The target is a leucine-rich repeat protein from Leptospira, or possibly one domain of it: MKIMNLQKIGTLIFLCFLSQLKAEEKGHYQNLTKALKNPTDVQTLDLSNNKLITLPKEIGQLKELEWLSLSKNQLKTLPKEIETLKKLEELFLDDIPVLKSQEKKIQKLLPKAQIDFIEIKK

The starting binder is an antibody Fv: VH: QVQLVQSGAEVKKPGASVKVSCKAFGYPYKYRTLHWVRQAPGQGLEWVGWIRPYDDVTNYAQKFQGRVTMTRDTSISTAYMELSRLRSDDTAVYYCARQKRGHLALDIWGQGTMVTVSS VL: DIQMTQSPSSVSASVGDRVTIACRASESIDNKLNWYQQRPGKAPQLLIYATDKLQSGVPSRFSGSGSGTDFTLTINSLQPEDFATYYCQQGEDYRLTFGGGTKLEIK

Here is the predicted structure of the unmutated complex.
């Protein structure tokens, strides 16, 4: 029996683990920069609680995006390019009072999306 | 296959608490809101509340505020509803149900958990 | 909270009949009205969402219409499996509310 057999087994187990881990993370992102490097893979993007003041127009590149959280940020507007997200089904804008006051305008940009404007009380 | 599987029937006395579980299969659990809806025998559907697994935010119907607690464990794709200070009029089937993506509609339902409160 | 009123509370019909069920909201819910079917001893099932959109697997004999506060579920050419209780539910407010239900019975 060759010592290399044990090393190959260890490598295969690690590659199996990495493959399984990648499958669980595929399509689900928490970082816009990483999402933009693989835009057609992005199905969910959680940018909540990131102290964002602006959302870059490059958000419009995420053509497969179905779920987006921008909750608990400091956004004053959304870029027009958000309307190009034709597959967006859910958008979370919780705890952003300035955007809540623009609810009708934002809904017109995304007429098919469910958009949440919940105020989460402390 | 996509499904929600709930814990078994419970019999409780007035004043006790009950905790019902709801385990999700076949979809990314973290990103789908879960609702709890109850139905007393021979009666209609009554919304109890919802929980968002990704950030643990909850919202409860006014009549249950202060008596219901909804929690989740994302590592096992399981949601819980605990109802305290039980009364006989809490006797009902309790359903968990998944919110449809992009709509406030409930597209997948658990089988229901009968909770009987008897003195 | 948005109150949902359903009528009639029950209806008797025969196989092949056309049945309509009404649902009224206490304030405008745009098109955000959903319909559920519940067979005896079973969990509810989503039939229609957003007023007139059929959930996957729902037969085309089911249809929905309405807007604002007044909504209708229509079942064309009633089948034996359609004898159940039907609920409307508003999806405008995050705090969901249901109608009182309409029991559809075989005549």
């Amino acid at each position: 029996m060759k010592i290399m057999n044990l090393q190959k087994i260890g490598t295969l187990i690690f590659l199996c683990f990495l493959s399984q881990l990648k499958a669980e993370e595929k399509g689900h992102y928490q970082n816009l920069t990483k999402a933009l490097k693989n835009p057609t893979d992005v199905q969910t993007l959680d940018l909540s609680n990131n102290k964002l003041i602006t959302l870059p127009k490059e958000i419009g590149q995420l053509k497969e995006l179905e779920w987006l959280s921008l909750s608990k940020n400091q956004l004053k507007t959304l870029p027009k390019e958000i309307e190009t997200l034709k597959k967006l089904e859910e958008l979370f804008l919780d705890d952003i009072p300035v955007l809540k006051s623009q609810e009708k305008k934002i809904q017109k940009l995304l007429p098919k999306a469910q958009i949440d404007f919940i105020e989460i009380k402390k | 296959q996509v499904q929600l599987v709930q814990s078994g029937a419970e019999v409780k006395k007035p004043g006790a608490s009950v905790k019902v579980s709801c385990k999700a299969f076949g979809y990314p659990y973290k990103y789908r809101t879960l609702h709890w809806v109850r139905q007393a025998p021979g009666q209609g559907l009554e919304w109890v509340g919802w929980i968002r697994p990704y950030d643990d935010v909850t919202n409860y119907a006014q009549k249950f505020q202060g008596r219901v607690t909804m929690t989740r464990d994302t590592s096992i794709s399981t949601a819980y509803m605990e109802l305290s200070r039980l009364r006989s009029d809490d006797t009902a089937v309790y359903y968990c149900a998944r919110q449809k993506r992009g709509h406030l509609a409930l597209d997948i339902w658990g089988q229901g958990t009968m909770v009987t409160v008897s003195s | 909270d948005i109150q949902m009123t359903q009528s009639p509370s029950s209806v008797s019909a025969s196989v092949g009949d056309r049945v309509t069920i009404a649902c009224r909201a206490s304030e405008s819910i745009d098109n955000k009205l959903n319909w559920y079917q519940q067979r005896p001893g079973k969990a509810p099932q989503l039939l229609i969402y957003a007023t007139d959109k059929l959930q996957s697997g729902v037969p085309s004999r089911f249809s929905g219409s309405g807007s604002g506060t007044d909504f209708t579920l229509t079942i064309n050419s009633l089948q034996p499996e359609d004898f159940a209780t039907y609920y409307c539910q508003q999806g405008e407010d995050y705090r969901l509310t249901f109608g009182g239900g309409t029991k559809l019975e075989i005549k």

The site spans several strands and their adjoining loops. It mixes the target's aromatic His28, Trp67 and Phe92 with acidic Glu66, Glu89, Glu90, Asp94 and Asp116, and nonpolar Ile118 and Ile120. Binder residues are marked VH or VL and numbered sequentially along each chain. Every structure and binding effect here is computed, not measured.

Is VH P53I likely to harm binding? VH Pro53, in CDR-H2, has no steady contact with the target. The prediction is a benefit, so this variant becomes the working design. Isoleucine makes no lasting contact either, leaving the gain unexplained.

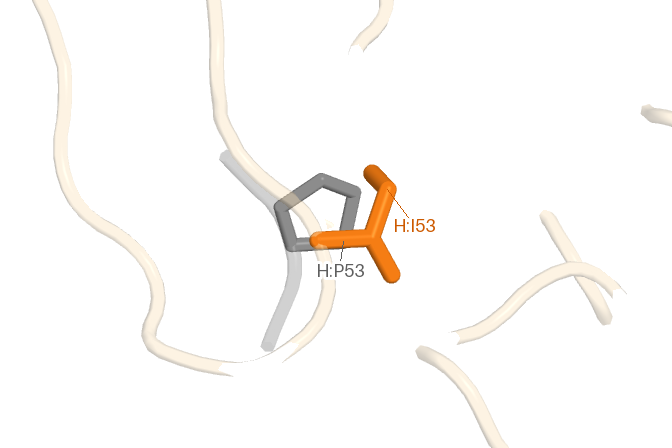
VH P53I, with the old side chain gray and the new one orange; target residues, blue in other close-ups, are too distant to appear. In every panel, a dashed line is a polar contact in that particular model; the discussion ignores those that don't recur across predictions.

What does VH Y31R do to binding? VH Tyr31, in CDR-H1, rests against the target's His28, Thr44 and Trp67. Predicted binding suffers badly. Arginine keeps only Thr44, and VH Arg101 loses its packing and salt bridge with target Glu90. A flexible, charged chain probably substitutes poorly for a ring beside these aromatics.

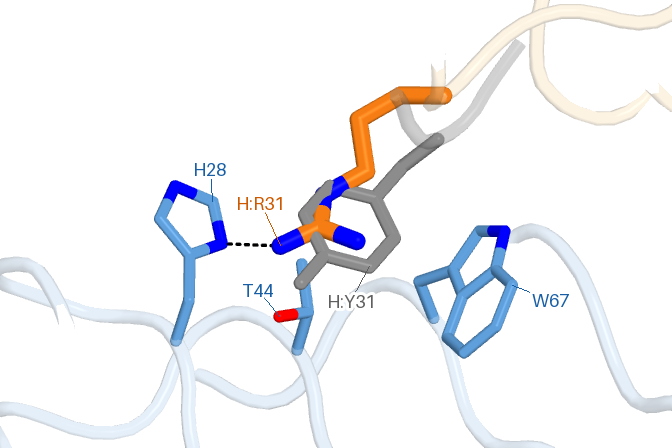
VH Y31R beside target His28, Thr44 and Trp67.

Is VH Y54M a favourable change? In CDR-H2, VH Tyr54 lies against target Asp46, Trp67 and Ser69, hydrogen bonding to the serine. The change is computed to be strongly unfavourable. Methionine touches only Trp67, and the salt bridge from VH Arg101 to target Glu90 disappears. This spot seems to suit a broad ring with a polar tip.

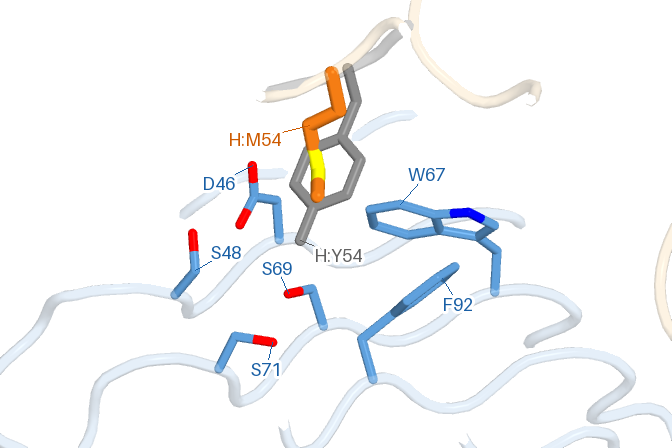
VH Y54M with target Asp46, Trp67, Ser69 and Phe92.

Does VH R52Q enhance binding? VH Arg52, also in CDR-H2, leans on target Phe92 and forms salt bridges with Asp94 and Asp116. No, modelled binding falls sharply. Glutamine still meets Phe92, but the bridges go. Their loss apparently outweighs any relief from VH Asp55 no longer sitting near the like-charged target Asp94.

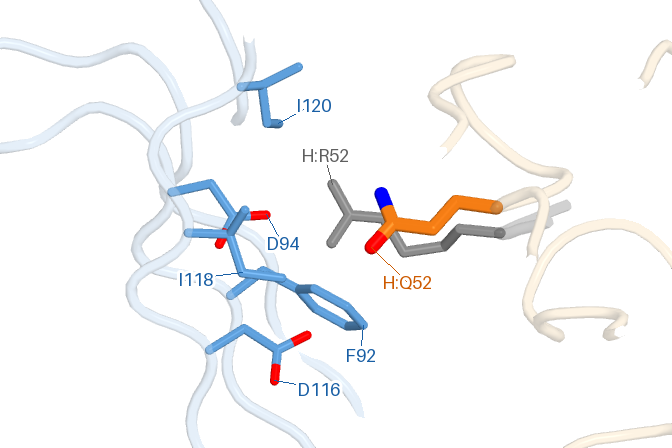
VH R52Q with target Phe92, Asp94 and Asp116.

Does VH L104R make a better binder than the working design? VH Leu104, in CDR-H3, touches target Gln114. Yes, it is predicted to bind better, and the substitution is kept. Arginine preserves that contact and adds a salt bridge to target Asp116, the likely source of the gain.

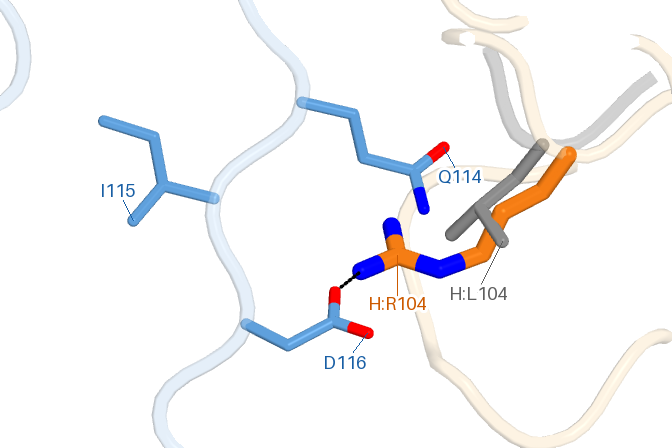
VH L104R near target Gln114, Ile115 and Asp116.

Is VL E92Y likely to be harmful? VL Glu92 sits in CDR-L3 without consistently touching the target. No, the expected effect is neutral, and the working design keeps glutamate. Tyrosine finds no steady partner either, which may be why the swap matters little.

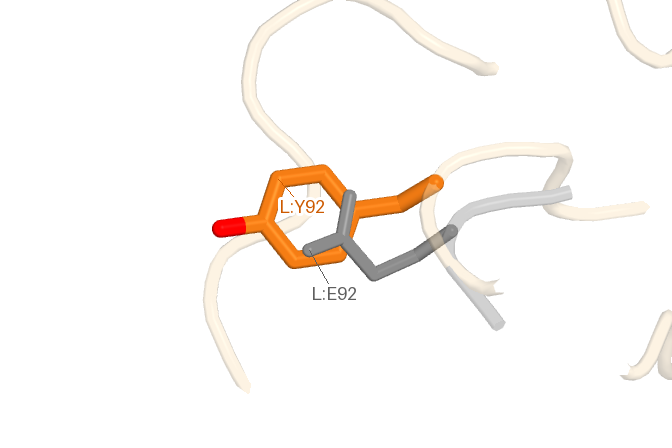
VL E92Y, with no target residue near enough to draw.

How does VH R52F affect binding? It replaces the arginine that lies on target Phe92 and pairs with Asp94 and Asp116. Predicted binding is far worse. The variant cannot be placed reliably on the target, so its contacts are unknown, though losing the positive charge is a plausible cause.

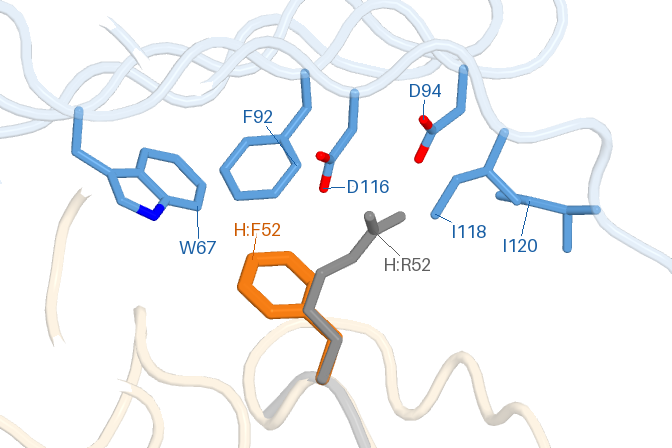
VH R52F laid onto the earlier design's pose, with target Trp67, Phe92, Asp94 and Asp116.

Are VH L34I and VL Y94L favourable together? VH Leu34, in CDR-H1, has no stable target contact, while VL Tyr94, in CDR-L3, touches target Asp116 and Ile118 and hydrogen bonds to the Phe117 backbone. Yes, the pair is predicted to help, and both join the working design. VH Ile34 still has no steady contact, and VL Leu94 keeps only target Ile118. These contacts do not explain the improvement, and neither substitution can be credited alone.

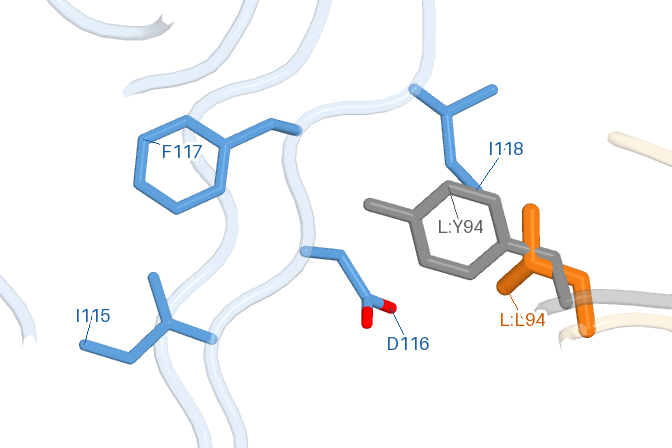
VL Y94L beside target Asp116, Phe117 and Ile118.

Does VH R104S strengthen binding? VH Arg104 lies along target Gln114 and pairs with Asp116. No, computed binding drops steeply. Serine only grazes Gln114, and VH Arg101 also loses a salt bridge to target Glu89. Serine probably lacks both the reach and the charge this position rewards.

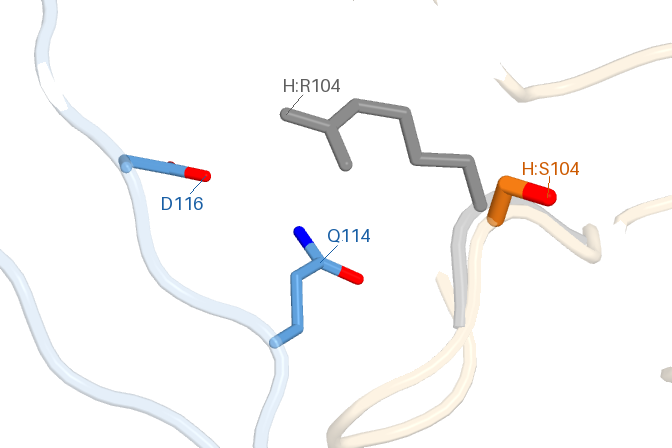
VH R104S with target Gln114 and Asp116.

Is the VH G102P variant a better binder than the working design? VH Gly102, in CDR-H3, makes a backbone hydrogen bond to target Glu90. The two are predicted to be on par, so glycine stays. Proline, which has no backbone NH, gives up that bond but settles against target Glu89, perhaps an even trade.

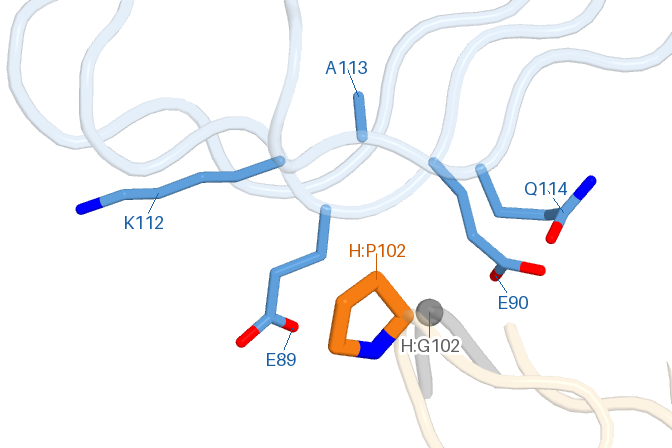
VH G102P near target Glu89, Glu90 and Lys112.

Are VH W50L and VH R104H together likely to hurt binding? VH Trp50, in CDR-H2, contacts target Ile118, and VH Arg104 engages target Gln114 and Asp116. Yes, the predicted harm is large. VH Leu50 has no steady contact, while VH His104 touches Gln114 and hydrogen bonds to it and Asp116, without a salt bridge.

The neighbours shift too. VH Arg52 loses its bridge to target Asp116, VH Tyr54 leaves target Ser69 and hydrogen bonds to Asp46, and VH Val57 picks up target Ile118. Lost charge pairing and lost tryptophan packing may both contribute, but their effects cannot be separated.

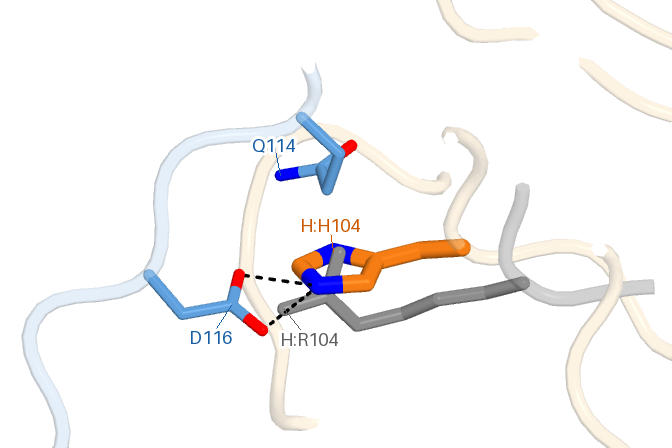
VH R104H beside target Gln114 and Asp116.

What is the effect of VH G102E? The glycine's contact is its backbone hydrogen bond to target Glu90. The effect is unfavourable, with weaker modelled binding. That bond is lost, and the new carboxylate sits near target Glu89, where the like charges probably repel.

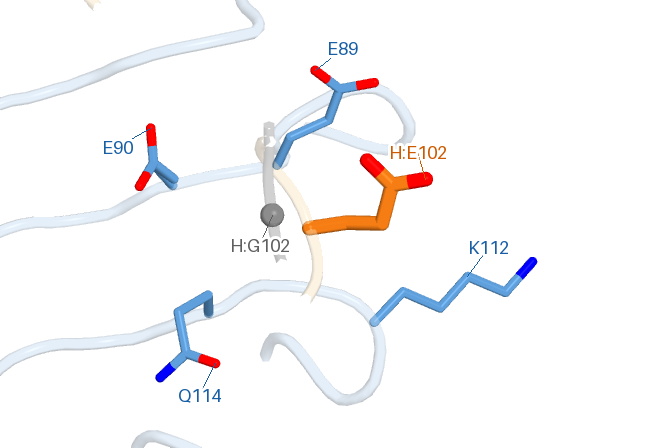
VH G102E with target Glu89, Glu90, Lys112 and Gln114.

Would VH Y31L be a favourable change? The tyrosine nestles against target His28, Thr44 and Trp67. No, binding is expected to weaken. Leucine touches the same residues, so the list of partners does not explain the decline. A flat aromatic ring may simply fit them more closely than a branched chain.

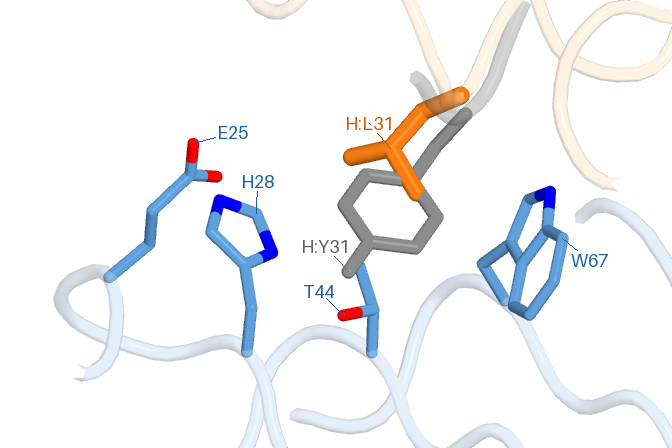
VH Y31L among target Glu25, His28, Thr44 and Trp67.

Does combining VH R52L with VH Y54H enhance binding? VH Arg52 meets target Phe92, Asp94 and Asp116, while VH Tyr54 now touches target Phe92 as well as Asp46, Trp67 and Ser69. No, predicted binding is greatly reduced. Leucine retains Phe92 but cannot form salt bridges, and histidine keeps the Ser69 hydrogen bond and all the packing except Asp46. VH Asp55 gains a backbone hydrogen bond with target Lys72, and VH Arg101 loses its bridge to target Glu89. Given VH R52Q, the missing arginine could be enough to explain the drop, so histidine's own effect is unknown.

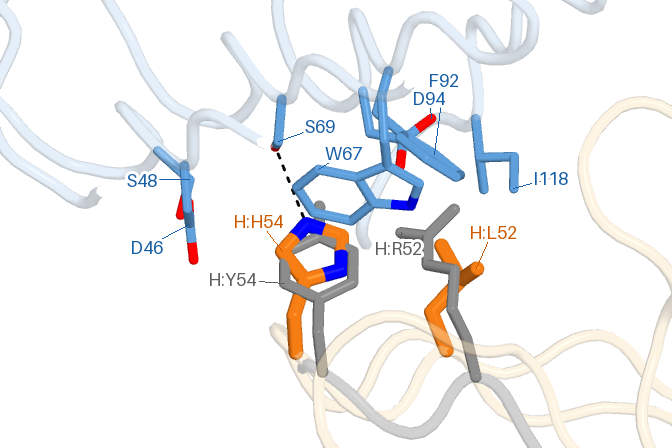
VH R52L and VH Y54H with target Asp46, Trp67, Ser69, Phe92 and Asp94.

Does the VH Y54L variant bind better than the working design? The tyrosine spans target Asp46, Trp67, Ser69 and Phe92, with a hydrogen bond to Ser69. No, it is predicted to be a much poorer binder. Leucine reaches only Trp67, and VH Arg101 again loses its bridge to target Glu89. As with methionine, a merely hydrophobic side chain seems insufficient.

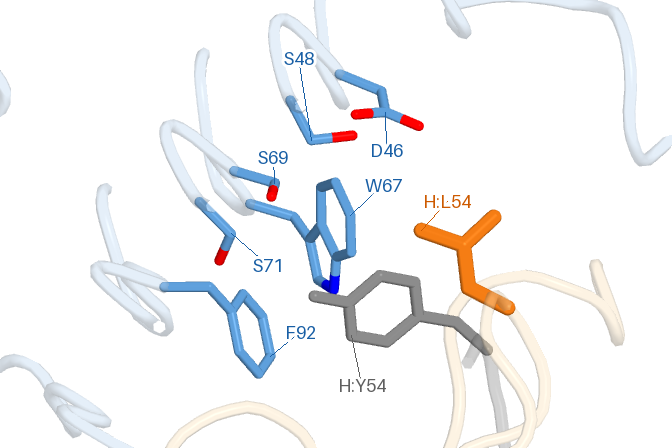
VH Y54L beside target Asp46, Trp67, Ser69 and Phe92.

The best design overall carries VH L34I, VH P53I, VH L104R and VL Y94L. It is predicted to bind far better than the starting design, and its interface is modelled with confidence.

Its sequence is: VH: QVQLVQSGAEVKKPGASVKVSCKAFGYPYKYRTIHWVRQAPGQGLEWVGWIRIYDDVTNYAQKFQGRVTMTRDTSISTAYMELSRLRSDDTAVYYCARQKRGHRALDIWGQGTMVTVSS VL: DIQMTQSPSSVSASVGDRVTIACRASESIDNKLNWYQQRPGKAPQLLIYATDKLQSGVPSRFSGSGSGTDFTLTINSLQPEDFATYYCQQGEDLRLTFGGGTKLEIK

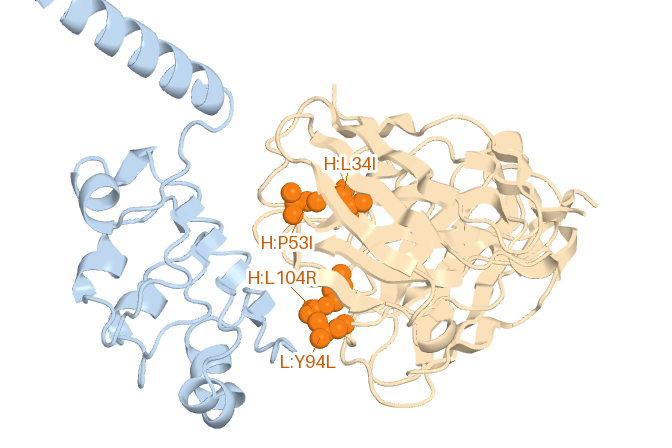
The final complex, with the target pale blue, the binder pale orange and side chains that differ from the start as orange spheres.

For this target, the predictions favour long, positively charged side chains facing the acids. VH Arg52 pairs with target Asp94 and Asp116, and VH Arg104 also reaches Asp116. VH Arg101 bridges to target Glu66 and Glu89, although no variant tests it directly. Around target Trp67, they favour tyrosines: VH Tyr31 for its ring, and VH Tyr54 for broad packing plus a hydrogen bond to target Ser69.

Hydrophobic VH Trp50, VH Val57 and VL Leu94 cover the target's Ile118 and Ile120 patch, though their individual worth is less certain. VH position 102 accepts glycine or proline. What the predictions disfavour is placing an acid there beside target Glu89, removing the charge at VH 52 or 104, or trading the tyrosine at VH 31 or 54 for a nonaromatic side chain.